# Designing a minibinder against a Sel1 repeat protein

Our target is a Sel1 repeat-containing protein from Alphaproteobacteria.

Target sequence: MKSIVSALVALLLASSPLAAQTLEADMKQAAGAYERKDMATAARLWKTWAGKGNAEARTLLGAMYWSGEGVARDHKEAARLYLLAANQGYARAQNDIGFMLGFGEGIPPPDDVEAHKWLSLAIKGYTDKNQDRLVQARQDLATLTKRMSPAQIAEAERRAKAFKPTP

Starting binder: MSVREEIRIFNRIYKAVMELFIEVEKDPDGNPEVVDAILELAPPLRSILNTLFRRQDEEDDDDDDDDDRRRR

Modelled complex:
């Protein structure tokens, strides 16, 4: 009787893993797979969690589409994923879509005002813990600003101030 | 060499690439193929930096030490 109950509990735990525990485990497994160059495993796991709305997974999968690692290169799909995560307030994705809009290869179509908005939001969103990411973002913003008019900058700043992330 | 030192090196390279891009793009007689070639350097540099940032996060995210620091 007790061993049957223990086996049923173990089966239930094995067949119905808890969502929060699975997210953390899958994200770590995907990162490890990426480091080992197992791009198929990394892409599969990040696709799962990107589809469930996880901003980090969306950003990491977007980077795979941007570079063509493990998936065919696709800048439209990269931008789509980055925009989803950027609208959630995820600073790394805001940085990436800002770069694509300001310095990309025309996909998405260039838009310096939106690029400036996203880069400035990314800079505000980075914590003291990740100061080295700020160096890259600040360089991009400074470079972009050199070719923007004061009216464009003022508009970008208004859009950034009005921005409200969605879950 | 530490992950943080590698990040600093690649950020300096990235800065130089972006500054060169702006100088070449400013030239009204410039060759757009040269501008495109310079910008082709940015994706691999950003990929390297993103990998290094992830490694830095892993070093900072030692579960025991990082959790203790954040909760203090």
């Amino acid at each position: 009787m007790k061993s049957i109950v223990s086996a049923l509990v173990a089966l239930l735990l094995a067949s119905s893993p808890l969502a929060a525990q699975t997210l953390e485990a899958d994200m770590k497994q995907a990162a490890g797979a990426y480091e080992r160059k197992d791009m198929a495993t990394a892409a599969r796991l990040w696709k799962t969690w990107a589809g469930k709305g996880n901003a980090e997974a969306r950003t990491l999968l977007g980077a795979m589409y941007w570079s063509g690692e493990g998936v065919a290169r696709d800048h439209k799909e990269a931008a789509r994923l980055y925009l989803l995560a950027a609208n959630q307030g995820y600073a790394r994705a805001q940085n990436d879509i800002g770069f694509m809009l300001g310095f990309g290869e025309g996909i998405p179509p260039p838009d310096d005002v939106e690029a400036h908005k996203w880069l400035s939001l990314a800079i505000k969103g980075y914590t003291d813990k990740n100061q080295d990411r700020l160096v890259q973002a600040r360089q991009d913003l400074a470079t972009l600003t050199k070719r923007m008019s004061p009216a464009q900058i003022a508009e970008a700043e208004r859009r950034a101030k009005a921005f409200k992330p969605t879950p | 060499m530490s992950v943080r030192e590698e990040i600093r090196i690649f950020n300096r390279i990235y800065k130089a690439v972006m500054e060169l891009f702006i100088e070449v793009e400013k030239d009204p007689d410039g060759n757009p193929e040269v501008v495109d070639a310079i910008l082709e350097l940015a994706p691999p540099l950003r990929s390297i930096l993103n990998t290094l940032f992830r490694r830095q996060d892993e070093e900072d995210d030692d579960d025991d030490d990082d959790d203790d620091r954040r909760r203090r």

Every structure and outcome we discuss comes from computation, with nothing measured at the bench.

## 1. R4E/I7F

We begin in the binder's first helix with R4E/I7F, which is expected to reduce affinity. In the reference, our best design so far, Ile7 rests against the target's Asp132 and Arg4 grazes it. The mutant has no reliable pose. Glutamate might repel that aspartate, or phenylalanine might crowd it.

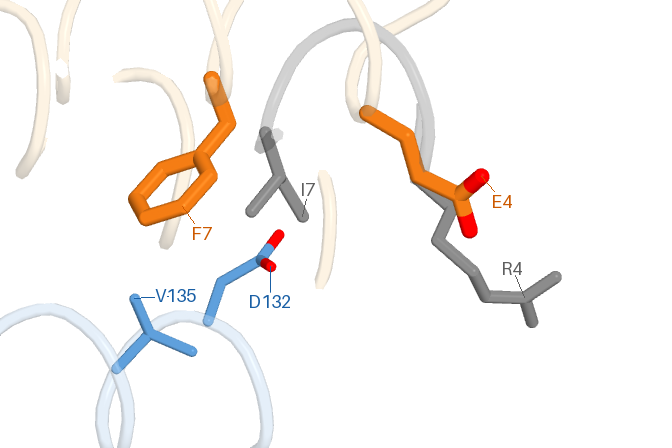
R4E/I7F near the target's Asp132 and Val135, with old side chains gray, new ones orange and target residues blue. In every panel, a dashed line is a polar contact in that particular model; the description keeps to bonds found in a majority of the models.

## 2. P43A/L49F

P43A/L49F, in the second helix, gives a predicted loss. Pro43 sits against the target's Trp66, while Leu49 only brushes its Gln136. Alanine usually suits a helix better than proline, but offers less surface to a tryptophan ring. With two swaps and an uncertain pose, that explanation is tentative.

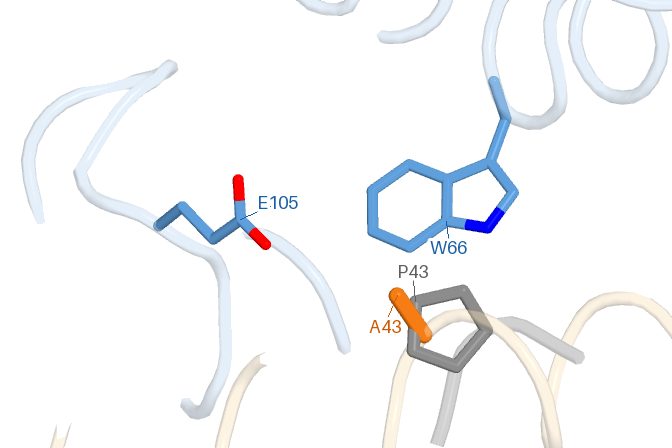
P43A beside the target's Trp66 and Glu105.

## 3. R54A/D66Y

R54A/D66Y comes out behind in the prediction. Arg54, in the second helix, lies against the target's Tyr34, uncomfortably near its positive Arg92. Alanine removes the like charge but gives up the packing, merely grazing the target's Arg133. The binder's Asn11 also loses hold of the target's Asp132 and Val135. Loop position 66 makes no lasting contact either way, so the lost contacts may outweigh any electrostatic relief.

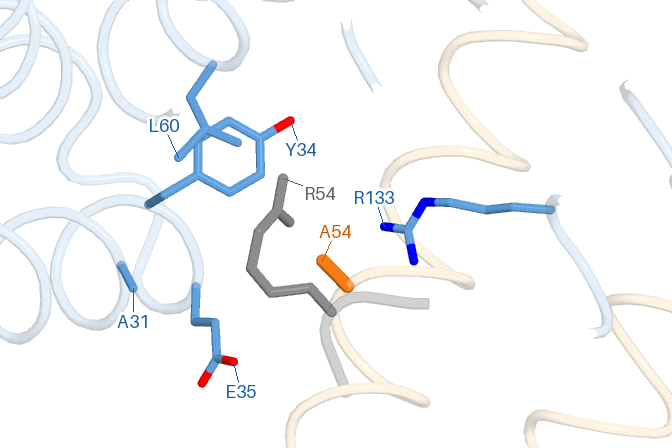
R54A among the target's Tyr34, Glu35 and Arg133.

## 4. K15M/A42N

With K15M/A42N, one swap in each helix, we get a large predicted loss. Lys15 hardly reaches the target's Gln139, whereas Ala42 nestles against its Phe99. A larger, polar asparagine may fit poorly against that ring, though the mutant cannot be placed reliably enough to check.

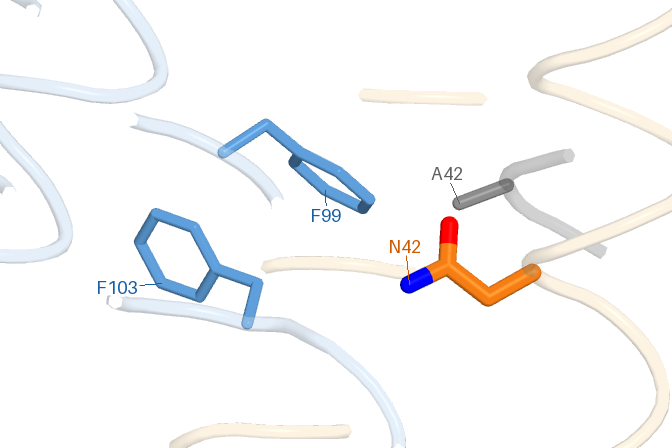
A42N near the target's Phe99 and Phe103.

## 5. I7M/R46L

I7M/R46L is expected to reduce affinity sharply. Look at what Arg46 does from the second helix: it packs against the target's Trp66, Phe99 and Gln136, hydrogen-bonds to Asn95 and Gln136, and forms salt bridges with Asp96 and Asp140. Leucine can supply only packing. That is the likelier problem, although the pose is unresolved and methionine also replaces Ile7 beside the target's Asp132.

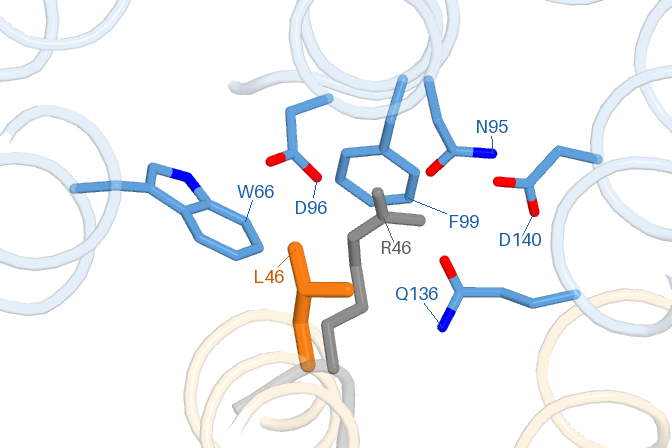
R46L overlaid on the reference pose, with the target's Trp66, Asn95, Asp96, Phe99, Gln136 and Asp140.

## 6. Y14I/R54E

Y14I/R54E falls far behind in the prediction. Tyr14, in the first helix, lies against the target's Gln136 and Asp140 and hydrogen-bonds to the latter, a bond isoleucine cannot make. Glutamate at 54 could complement the target's Arg92, but its Glu35 is nearby too. No dependable pose emerges to separate these effects.

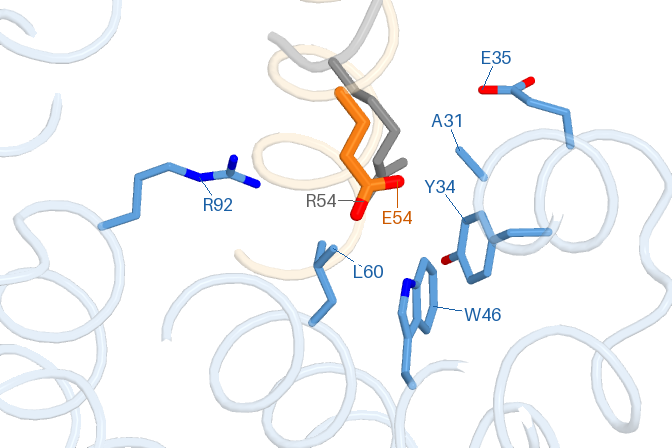
R54E overlaid on the reference pose, near the target's Tyr34, Glu35 and Arg92.

## 7. R46Q/D60Q

Next is R46Q/D60Q, both in the second helix, and the predicted loss is large. Asp60 has no stable partner on the target. Glutamine at 46 can still hydrogen-bond, but it is shorter than arginine and neutral. The pose is uncertain, so we can only infer that polarity alone does not satisfy the target's Asp96 and Asp140.

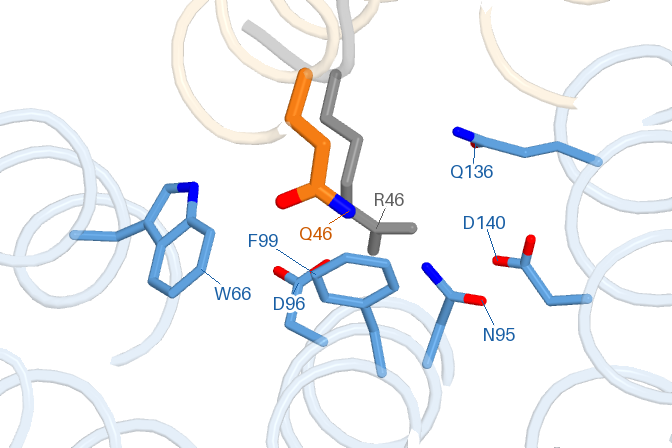
R46Q facing the target's Asn95, Asp96, Gln136 and Asp140.

## 8. N11L/P43I

N11L/P43I is expected to enhance affinity. In the first helix, Asn11 hydrogen-bonds to the backbone of the target's Asp132 and touches Val135. Leucine trades that bond for packing across Asp132, Val135 and Gln136. In the second helix, Ile43 keeps proline's contact with the target's Trp66 and adds Phe99 and Glu105. Broader nonpolar contact plausibly helps, though we cannot divide the credit. This mutant becomes the reference.

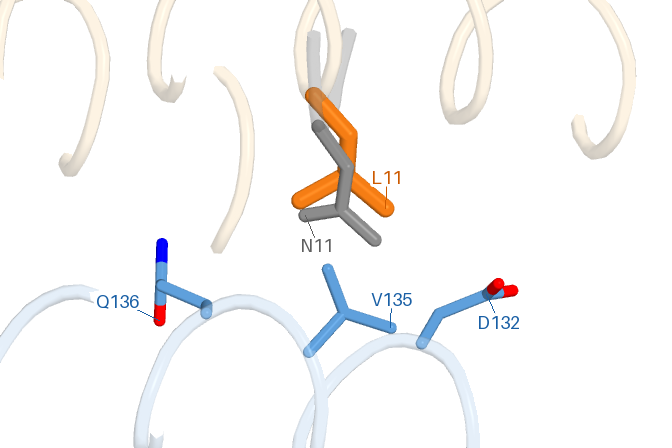
N11L against the target's Asp132, Val135 and Gln136.

## 9. F21Y/S47R

F21Y/S47R brings a predicted gain. Phe21, in the first helix, touches the target's Phe103 and Thr143. Tyrosine keeps Thr143, gives up Phe103 and gains a hydrogen bond to Arg147. In the second helix, Ser47 scarcely reaches the target's Trp66 and Ser67, while the longer arginine lies against both. The binder's Lys15 also settles against the target's Gln139. Either swap could be responsible, and we carry both forward in the new reference.

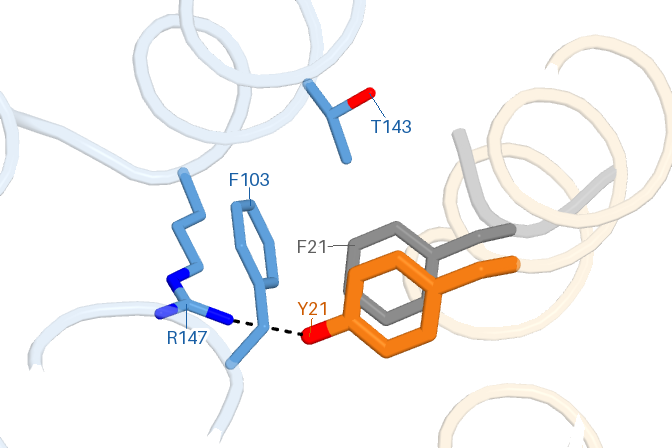
F21Y with the target's Phe103, Thr143 and Arg147.

## 10. M18S/R46Y

M18S/R46Y comes out far behind in the prediction. Met18, in the first helix, spans the target's Phe103, Gln139 and Thr143, but little serine keeps only Gln139. Tyr46 preserves packing and hydrogen-bonds to the target's Asp96, yet arginine's salt bridges and its bonds to Asn95 and Gln136 disappear. The binder shifts, losing contacts that include a salt bridge from its Arg4 to the target's Asp132. Both swaps plausibly contribute.

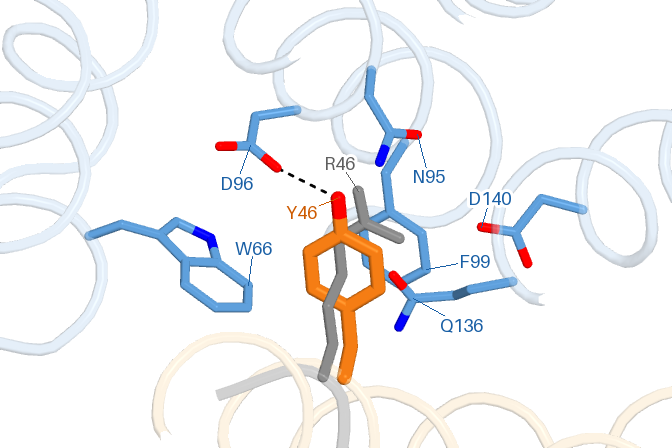
R46Y among the target's Trp66, Asp96, Phe99 and Asp140.

## 11. M18V/I22L

For M18V/I22L, both in the first helix, the result is a large predicted loss. Val18 keeps the target's Phe103 and Thr143 but misses Gln139. Leu22 retains isoleucine's contacts with the target's Thr143 and Lys146 and adds Arg147. Elsewhere the changes are mixed: the binder's Glu25 gains a salt bridge, while its Leu11, Tyr14 and Tyr21 each lose some packing. Short, branched valine may be a poor substitute for flexible methionine, but the contacts do not explain so large a drop.

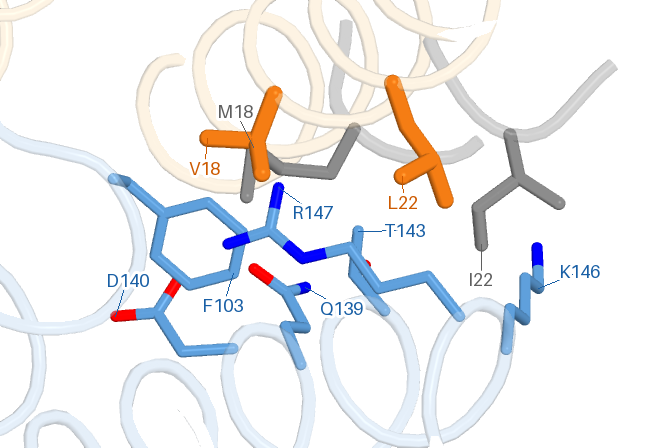
M18V/I22L near the target's Phe103, Gln139, Thr143, Lys146 and Arg147.

## 12. A42V/R46Y

A42V/R46Y is expected to reduce affinity substantially. Ala42 has no steady contact in the current reference, and valine reaches the target's Phe99. Tyr46 hydrogen-bonds to the target's Asp96, but the salt bridges and this position's contact with Trp66 are gone. As the binder shifts, its Leu39 leaves the target's Phe103 and its Arg47 leaves Ser67. The added packing apparently cannot compensate.

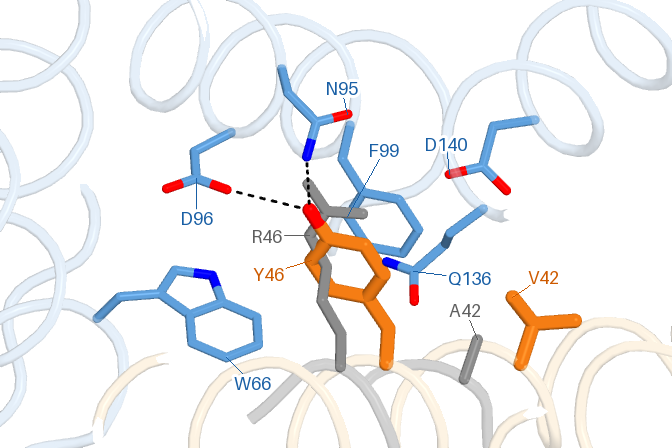
A42V/R46Y with the target's Trp66, Asp96, Phe99 and Asp140.

## 13. R46Y/R69S

R46Y/R69S comes out behind in the prediction. Position 69, in the binder's tail, has no lasting target contact before or after, which points us toward position 46. Tyrosine lies against the target's Trp66, Phe99 and Gln136 and hydrogen-bonds to Asp96, while the binder's Tyr14 slips off the target's Gln139. The ring fits here, so the missing charge and hydrogen bonds probably matter more.

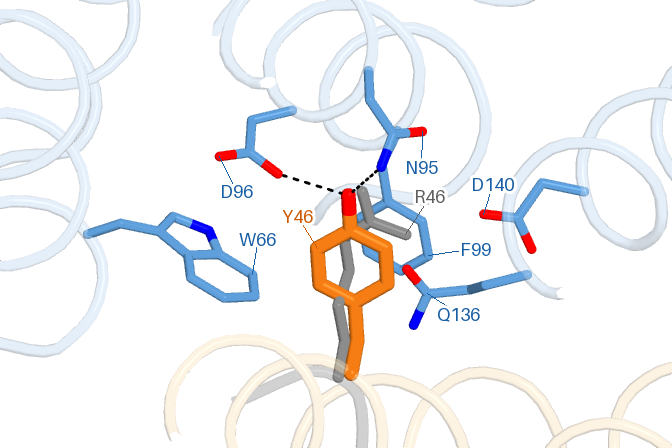
R46Y beside the target's Trp66, Asp96, Phe99 and Gln136.

## 14. R46Y/D68G

Now take R46Y/D68G, where the predicted loss is large. Asp68 is a tail residue with no regular target partner, and the mutant has no trustworthy pose. Losing Arg46's salt bridges is again the natural suspect, but the contacts do not tell us why this pairing fares worse than the previous one.

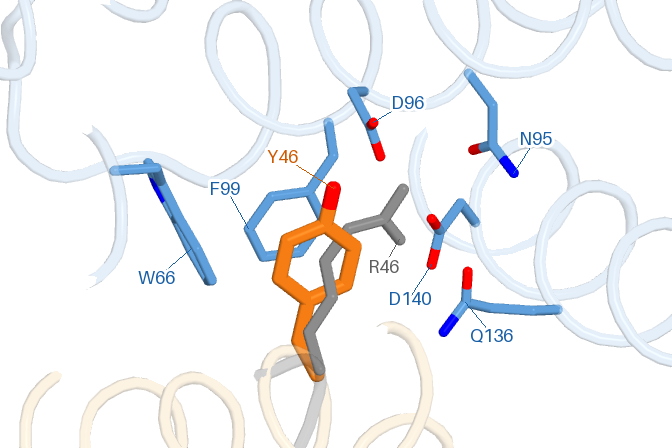
R46Y overlaid on the reference pose, near the target's Asn95, Asp96 and Asp140.

## 15. Y14H/F53E

Y14H/F53E is expected to reduce affinity greatly. His14 keeps the hydrogen bond to the target's Asp140 but loses tyrosine's packing on Gln136, Gln139 and Asp140. In the second helix, Phe53 covers the target's Asp132, Arg133 and Gln136, whereas glutamate forms salt bridges with Arg92 and Arg133. The binder's Arg4, Leu11 and Ile43 lose contacts too, although its Thr51 gains the target's Tyr34. The new charge pairs seem not to repay the lost packing.

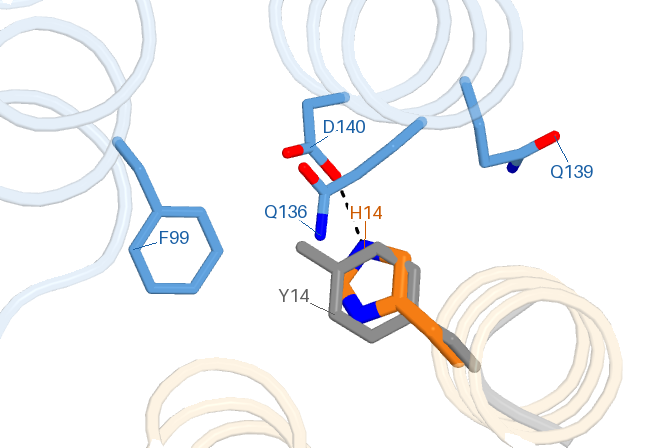
Y14H near the target's Gln136, Gln139 and Asp140.

## 16. D62L/R69S

D62L/R69S leaves predicted affinity essentially unchanged. Neither position 62, late in the second helix, nor position 69 in the tail holds on to the target before or after, which probably explains the indifference. We keep the reference.

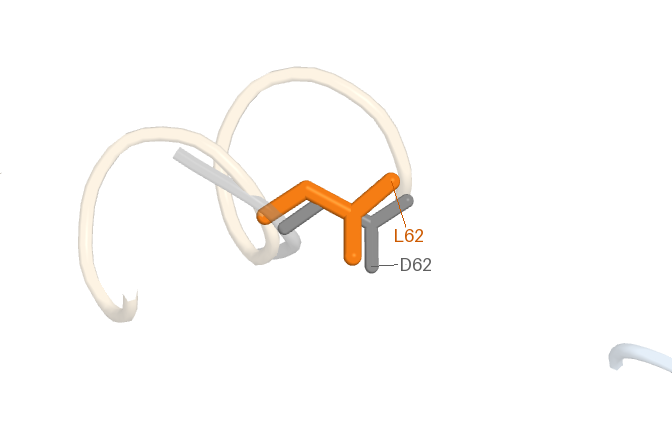
D62L, with no target residue close enough to draw.

## What this target wants

Our best design is mutant 9, carrying N11L/F21Y/P43I/S47R. It comes out far ahead of the starting binder in the prediction, with a confidently modelled interface.

Final binder: MSVREEIRIFLRIYKAVMELYIEVEKDPDGNPEVVDAILELAIPLRRILNTLFRRQDEEDDDDDDDDDRRRR

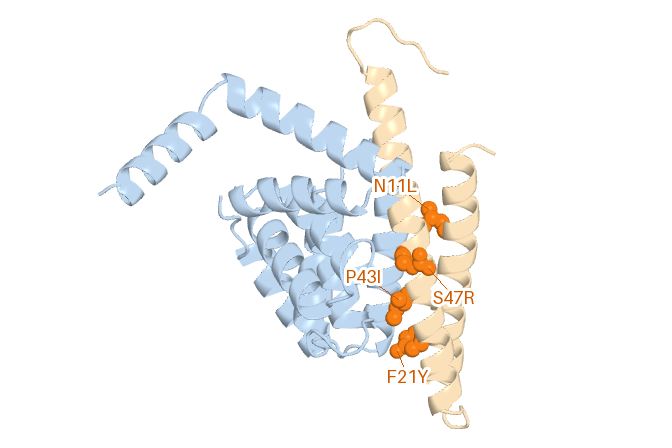
The final complex, with the target pale blue, the binder pale orange and side chains changed from the start as orange spheres.

The predictions most consistently favor the binder's Arg46, whose long, charged side chain lies along the target's Trp66 and Phe99 and pairs with Asp96 and Asp140. Every mutant with leucine, glutamine or tyrosine there falls behind.

Around it, they favor generous packing: Leu11 against the target's Val135, Met18 against Phe103, Ile43 and Arg47 against Trp66, and Phe53 against Arg133 and Gln136. Tyrosines at binder positions 14 and 21 combine packing with hydrogen bonds to the target's Asp140 and Arg147. At the edges, the predictions support keeping Arg4 near the target's Asp132 and Arg54 on its Tyr34.

Since the swaps come in pairs, these individual preferences remain inferences. Still, the predictions argue against shrinking binder positions 14 or 18, enlarging Ala42, trading Phe53's ring for a charge and, above all, giving up Arg46.